The target was the putative HNH nuclease YajD from Bacillota, or possibly one domain of it: MNLYKTPKWIRKRIVILKRDEYMCRECKRYGKTTAATTVHHVIPVEKDLKLAFVNNNLLSLCASCHDAMHDRITNELTALGSLWVTRLGLSPHLEK

The starting design was a 71-residue minibinder: SNEDEEPLLSPELGERIQKAFERAPNKELESPEFKERLVEALKRGGLSEEEARDYVEQTIEHILRKRREQQ

The predicted pose of the binder on its target:
Amino acid sequence: MNLYKTPKWIRKRIVILKRDEYMCRECKRYGKTTAATTVHHVIPVEKDLKLAFVNNNLLSLCASCHDAMHDRITNELTALGSLWVTRLGLSPHLEK
Amino acid sequence: SNEDEEPLLSPELGERIQKAFERAPNKELESPEFKERLVEALKRGGLSEEEARDYVEQTIEHILRKRREQQ
Repeated sequence: MNLYKTPKWIRKRIVILKRDEYMCRECKRYGKTTAATTVHHVIPVEKDLKLAFVNNNLLSLCASCHDAMHDRITNELTALGSLWVTRLGLSPHLEK
Repeated sequence: SNEDEEPLLSPELGERIQKAFERAPNKELESPEFKERLVEALKRGGLSEEEARDYVEQTIEHILRKRREQQ
């Protein structure tokens, strides 16, 4: 089943957008007001399914910032994506 | 999966909406006609009436607040 088509995800996405006041949280760090258009998993679902619906692992982003969080070709987190892991106090399971 | 994160809005609609908010003068942001136009665009993009209105109203409030702080 596609997680992103489920009612549970659709409801969670809106909860997170409201938590973040519909603002891109990365742009907010630099004082820029940019509307968010997606909710991003800081730790990818593929790395830890138990965090798929954890609020602290979910981040409202605009399209540009979302694209900057991982390399679509290698599927690895960028430096920017990795900084959010640290900033939110998240630990990938296998790195401990 | 290949569909790990599905955006609330398509990238094209999201860019159009963001540009509309950024370009609008304060009088336009405060007008009912502008709000209804954006609400309808968001509903066609998949949001419910309630979600679309909340998105537009919250975003307008933040933009107007930011502009006042820059005055």

The site on the target combined a helical stretch bearing Arg13, Ile14, Leu17 and Lys18, a loop containing Glu21, Tyr22 and Met23, and a second loop leading into a strand from Thr37 to His41. It also included Tyr4, Lys5 and Trp9 near the N-terminus, and His66, His70, Arg72 and Asn75 further along the chain. All structures and binding effects described here were predicted by computation, and none was measured in the laboratory. Each mutant was compared with its parent, the best design up to that point.

The first mutant carried Q58Y, in the binder's fourth helix. The starting design could not be placed reliably on the target, so neither Gln58 nor any other residue had assignable contacts. The mutant scored level with the parent, which was retained. The tyrosine lay against target Glu21 and Tyr22, but this contact brought no evident benefit.

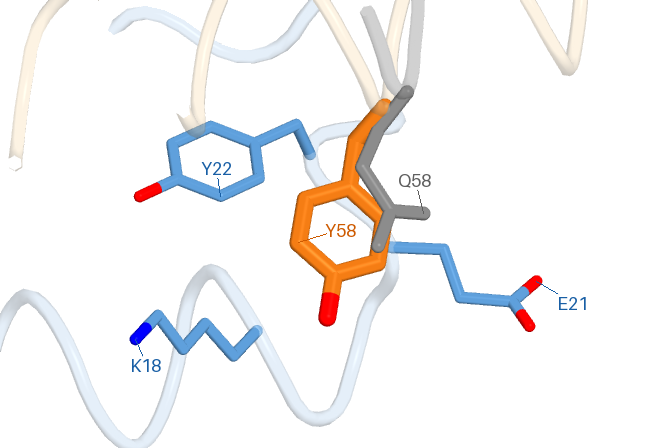
Q58Y near target Lys18, Glu21 and Tyr22, with the old side chain in gray, the new one in orange and target residues in blue. Only one of the repeated predictions is pictured each time, with dashes for its possible hydrogen bonds; the text counts only contacts that most of the models share.

E3D shortened an acidic side chain in the binder's N-terminal loop. The substitution was predicted to be neutral and was not kept. The charge was preserved, and the binder's position remained uncertain.

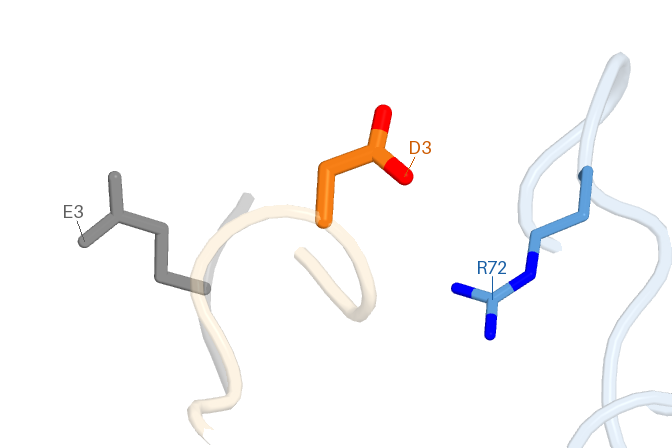
E3D near target Arg72, with the old binder laid onto the new pose.

Q18M exchanged a polar amide in the binder's first helix, again without known partners, for a hydrophobic side chain. It was predicted to weaken binding. Methionine lacks the hydrogen-bonding amide of glutamine, but with neither complex well defined, contacts could not explain the loss.

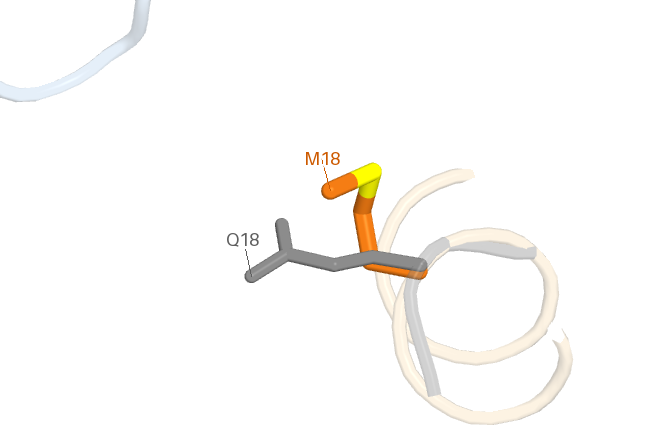
Q18M, with the old binder laid onto the new pose and no target residue close enough to draw.

S1H placed an imidazole ring at the binder's N-terminus. Predicted binding was essentially unchanged, and no dependable binding mode emerged, so the parent stood.

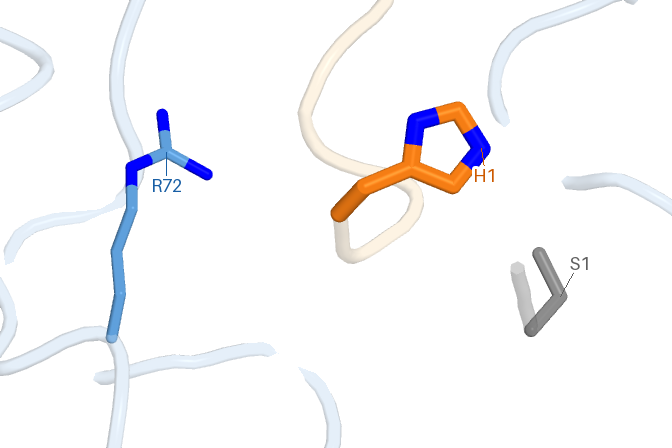
S1H near target Arg72, with the old binder laid onto the new pose.

P7K replaced a rigid proline in the same loop with a flexible, positively charged lysine. This was predicted to be tolerated, without advantage. The complex stayed ill defined, and the proline was kept.

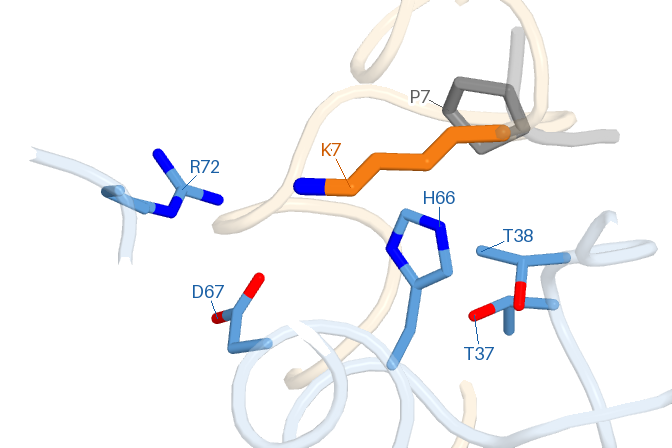
P7K with target Thr37, Thr38, His66, Asp67 and Arg72.

The next mutant combined E3K and E5I, which removed two negative charges from the loop, with D54E, which lengthened an acid in the fourth helix. It scored about the same as the parent and was set aside. None of the new residues could be assigned a partner.

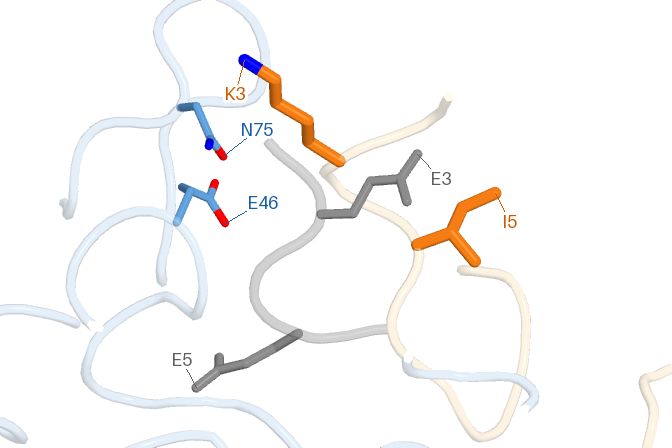
E5I and E3K near target Glu46 and Asn75, with the old binder laid onto the new pose.

E3P and E5H altered the same two loop positions, accompanied by Y55F, which removed a hydroxyl group from the fourth helix. This combination was expected to reduce affinity. The placement was again unreliable, and the loss could not be traced to any one substitution.

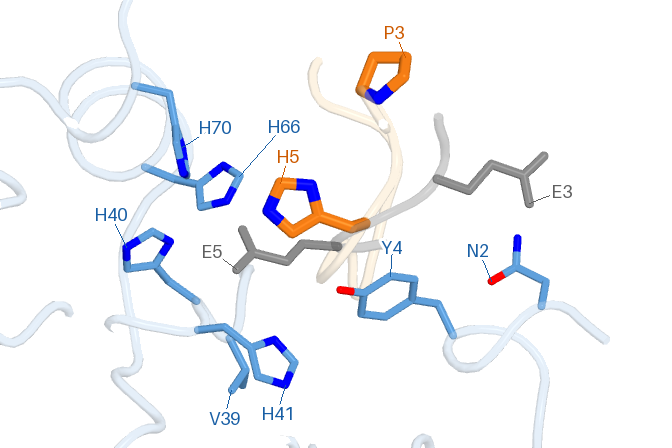
E5H and E3P with target residues including Tyr4, Val39, His40, His41 and His66.

H62N substituted a small amide for a histidine of undetermined contacts in the fourth helix. The modelled interface improved, and the mutant became the parent. The binder now had a defined position, with Asn62 resting against target Glu21 and hydrogen bonding to its backbone. The compact amide probably suited this exposed loop backbone better than the bulkier ring.

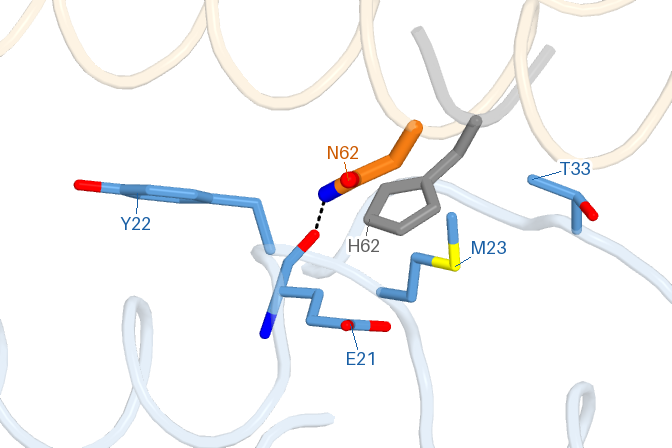
H62N with target Glu21, Tyr22, Met23 and Thr33.

L9H, D54M and T59W were then introduced together. In the parent, binder Leu9 lay against target Thr37 and shared a backbone hydrogen bond with it, Asp54 formed a salt bridge with target Lys18, and Thr59 only grazed target Tyr22 and Ala35. The modelled interface deteriorated sharply, and the binder lost its defined position. The altered strand contact, the missing charge or crowding by tryptophan could each have contributed.

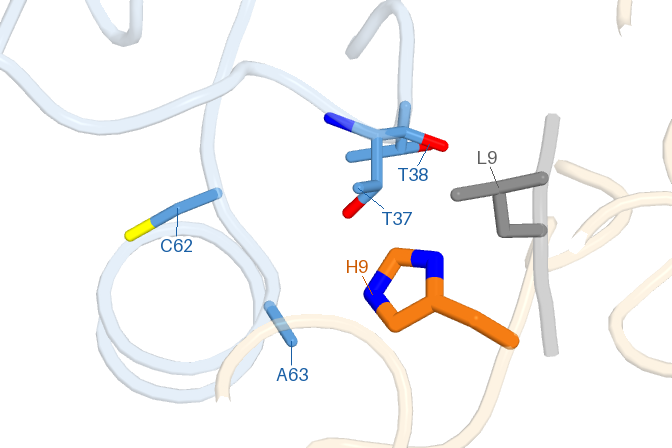
L9H with target Thr37, Thr38, Cys62 and Ala63.

Y55L replaced a binder tyrosine that contacted target Tyr22 and Ala36 and hydrogen bonded to the Ala36 backbone. The substitution was predicted to strengthen binding greatly and was carried forward. Leu55 touched only Tyr22, and binder Phe21 and Asn62 lost their packing against target Ala35 and Glu21, respectively. The binder's N-terminal loop, however, gained contacts: Asp4 with target His66, Glu5 with Val39, and Glu6 through a backbone hydrogen bond with Arg13. The smaller, nonaromatic side chain may have let the binder settle so that its helix and loop engaged together.

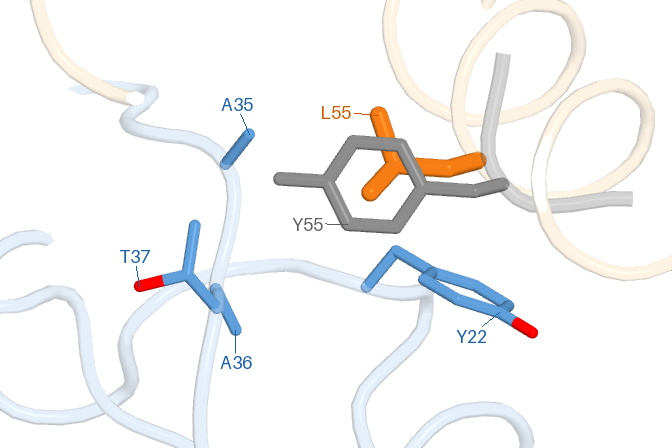
Y55L with target Tyr22, Ala35, Ala36 and Thr37.

Q58Y was tested on this new parent, where Gln58 lay against target Glu21 and Tyr22. The mutant scored neither above nor below it and was not adopted. Tyrosine kept both contacts and also reached target Lys18, which suggested that extra surface here was accommodated but added little.

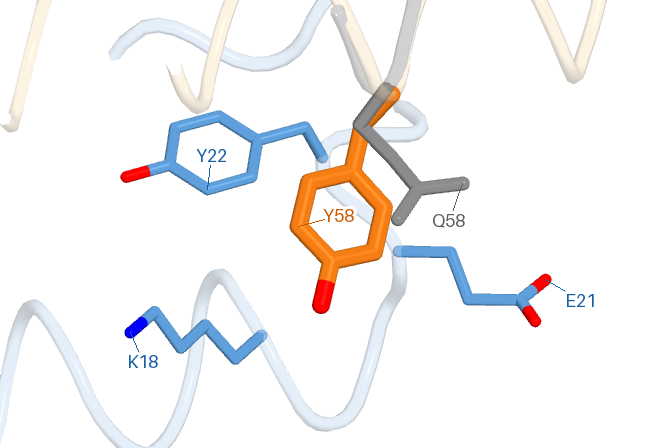
Q58Y with target Lys18, Glu21 and Tyr22.

E51N removed the charge of a fourth-helix glutamate that formed a salt bridge with target Arg13. The change was predicted to be damaging. Asn51 touched target Ile14 instead, apparently a poor exchange for a long acidic side chain paired with the arginine.

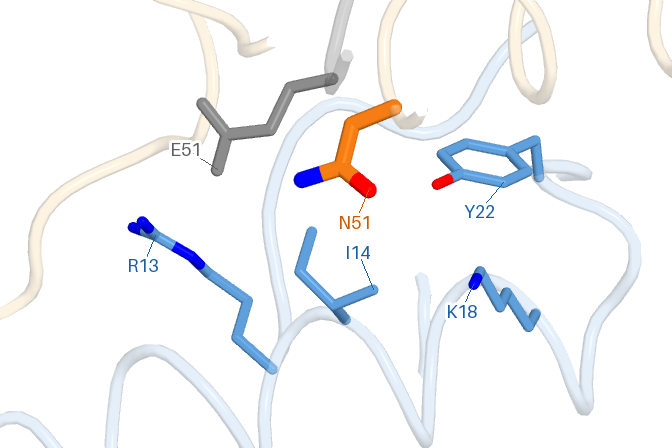
E51N with target Arg13, Ile14, Lys18 and Tyr22.

E5S shortened a well-connected loop residue. Binder Glu5 had nestled among target Tyr4, Val39, His40 and His41, hydrogen bonding to His40, His41, His66 and the His41 backbone. The mutant scored below the parent. Serine touched only target Tyr4 and Trp9, and binder Glu6 lost its packing against target Lys5. Serine was probably too short to reach the histidines that the carboxylate had engaged.

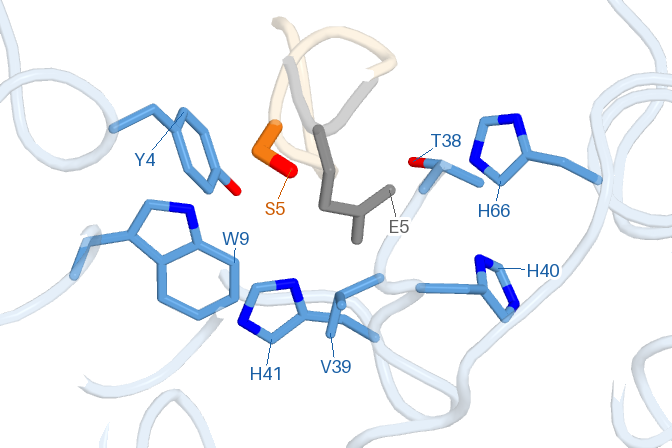
E5S with target Tyr4, Trp9, Thr38, Val39, His40, His41 and His66.

E3Q, D4Q and L8E redistributed charge along the loop. Binder Glu3 had brushed target Tyr4 and Glu46, while Asp4 touched His66 and paired with Arg72. Leu8 lay against target Arg13, Leu17 and Thr37, with a backbone hydrogen bond to the last. Predicted binding hardly changed, and the parent was retained, although the binder shifted. Gln3 met target Glu46, Gln4 skimmed Asn2 and Tyr4, and Glu8 hydrogen bonded to His66 and paired with Arg72, close to the like charge of Asp67. Binder Glu5 also turned to Arg72, giving up packing with Tyr4, Val39 and His40, while Glu6 took over the latter two. The loop seemed to have traded one set of contacts for a comparable one.

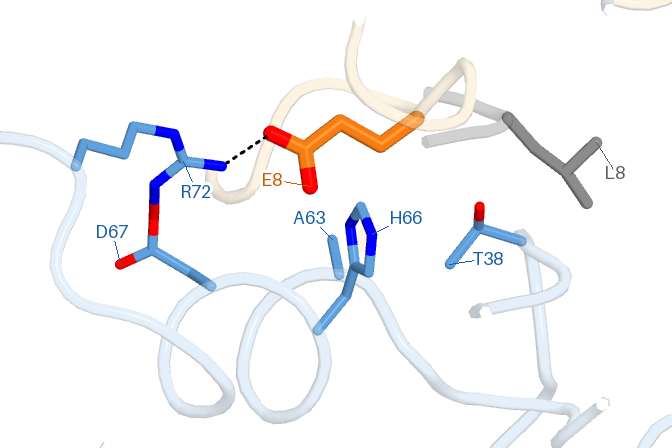
L8E with target Thr38, Ala63, His66, Asp67 and Arg72, with the old binder laid onto the new pose.

D54N neutralized the binder aspartate that paired with target Lys18 and rested on Tyr22. It was predicted to be tolerated but offered no gain, so it was not kept. Asn54 preserved the Tyr22 contact without the salt bridge, implying that this charge was dispensable.

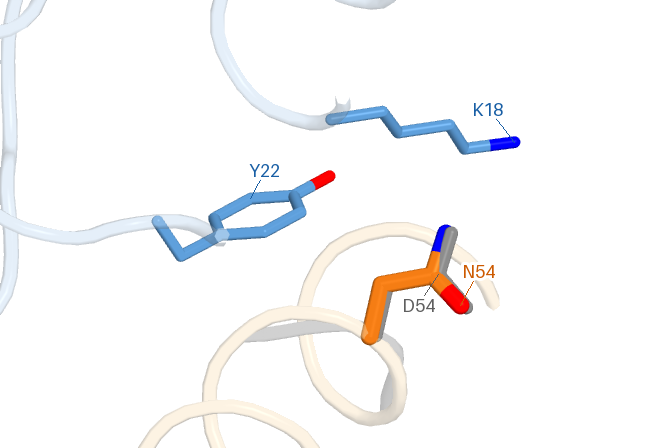
D54N with target Lys18 and Tyr22.

Another mutant combined D4Y, E33A and Q58Y. Binder Asp4 had contacted target His66 and Arg72, Glu33 in the third helix had no persistent partner on the target, and Gln58 lay against Glu21 and Tyr22. The combination was expected to enhance affinity and became the parent. The binder's new Tyr4 leaned on target His70 and hydrogen bonded to Asn75, while Glu6 lost its backbone bond with target Arg13. Ala33 remained out of steady contact, and Tyr58 kept the glutamine's partners. Since Q58Y alone had been neutral, D4Y, offering both a ring and a hydroxyl, was the likeliest contributor, although it was never tested alone.

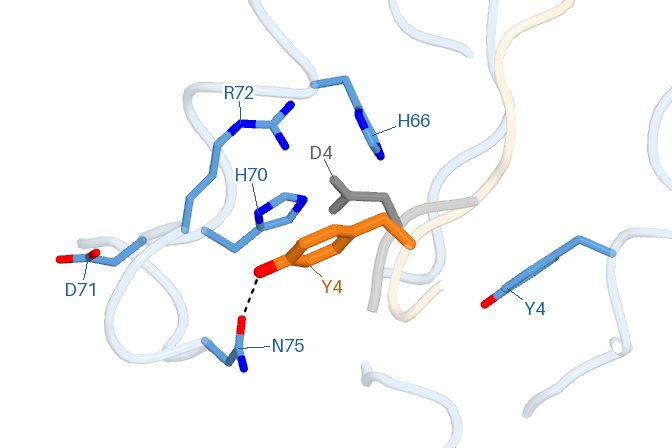
D4Y with target Tyr4, His66, His70, Asp71, Arg72 and Asn75.

D54N was repeated in this background, where Asp54 still engaged target Lys18 and Tyr22. The modelled interface again neither improved nor deteriorated, and the aspartate stayed. Asn54 retained Tyr22, but the salt bridges to Lys18 from both position 54 and binder Glu50 disappeared. Charge pairing with this lysine therefore appeared to matter little.

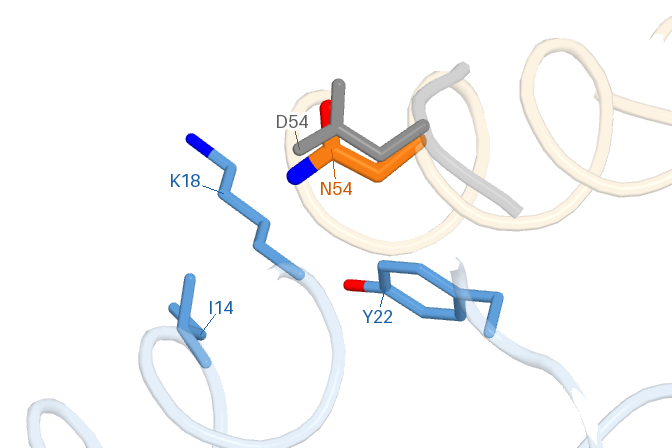
D54N with target Ile14, Lys18 and Tyr22.

P7T, L8Y and D54W changed both the loop and the fourth helix. Binder Pro7 had lightly touched target Thr37 and Thr38, Leu8 contacted Arg13, Leu17 and Thr37, and Asp54 met Lys18 and Tyr22. The mutant scored far below the parent and could no longer be placed reliably. Because losing the charge at position 54 had been tolerated, crowding by one or both aromatic rings was a plausible cause, though the three substitutions were not separated.

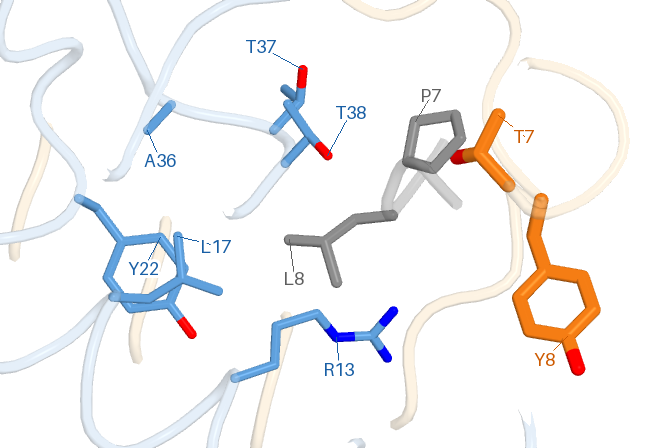
L8Y and P7T with target Arg13, Leu17, Tyr22, Ala36, Thr37 and Thr38, with the mutant laid onto the earlier design's pose.

The best design carried D4Y, E33A, Y55L, Q58Y and H62N, had a confidently predicted interface, and scored far above the start: SNEYEEPLLSPELGERIQKAFERAPNKELESPAFKERLVEALKRGGLSEEEARDLVEYTIENILRKRREQQ

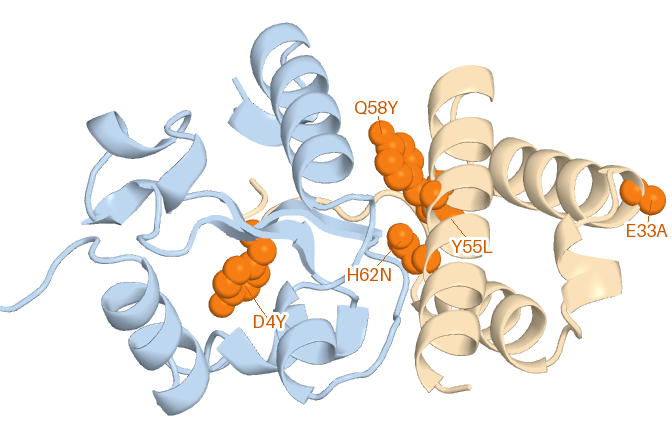
The final complex, with the target in pale blue, the binder in pale orange and side chains differing from the start as orange spheres.

Overall, the predictions favored a binder that engaged YajD with both its fourth helix and its N-terminal loop. On the helix, they favored leucine over tyrosine at position 55 against target Tyr22, a small amide at 62 for the Glu21 backbone, and an acid at 51 for Arg13. Position 54 accepted aspartate or asparagine, and position 58 glutamine or tyrosine. The final model also paired binder Arg65 with target Glu21, and hydrogen bonded binder Gln18 to the Thr33 and Ala35 backbones and Lys66 to that of Gly31.

In the loop, the predictions favored a long acid at position 5, reaching target His41 and His66, and probably a tyrosine at 4, beside His70 and Asn75. Leucines at 8 and 9 lay along the target strand at Thr37, although a shifted arrangement accommodated glutamate at 8. The substitutions to avoid were serine at 5, asparagine at 51 and, on the evidence of a poorly defined complex, methionine at 18. The largest predicted losses came from combinations that put a ring at 8 or 9 and large hydrophobic residues in the fourth helix, including at 54, though no single substitution could be held responsible.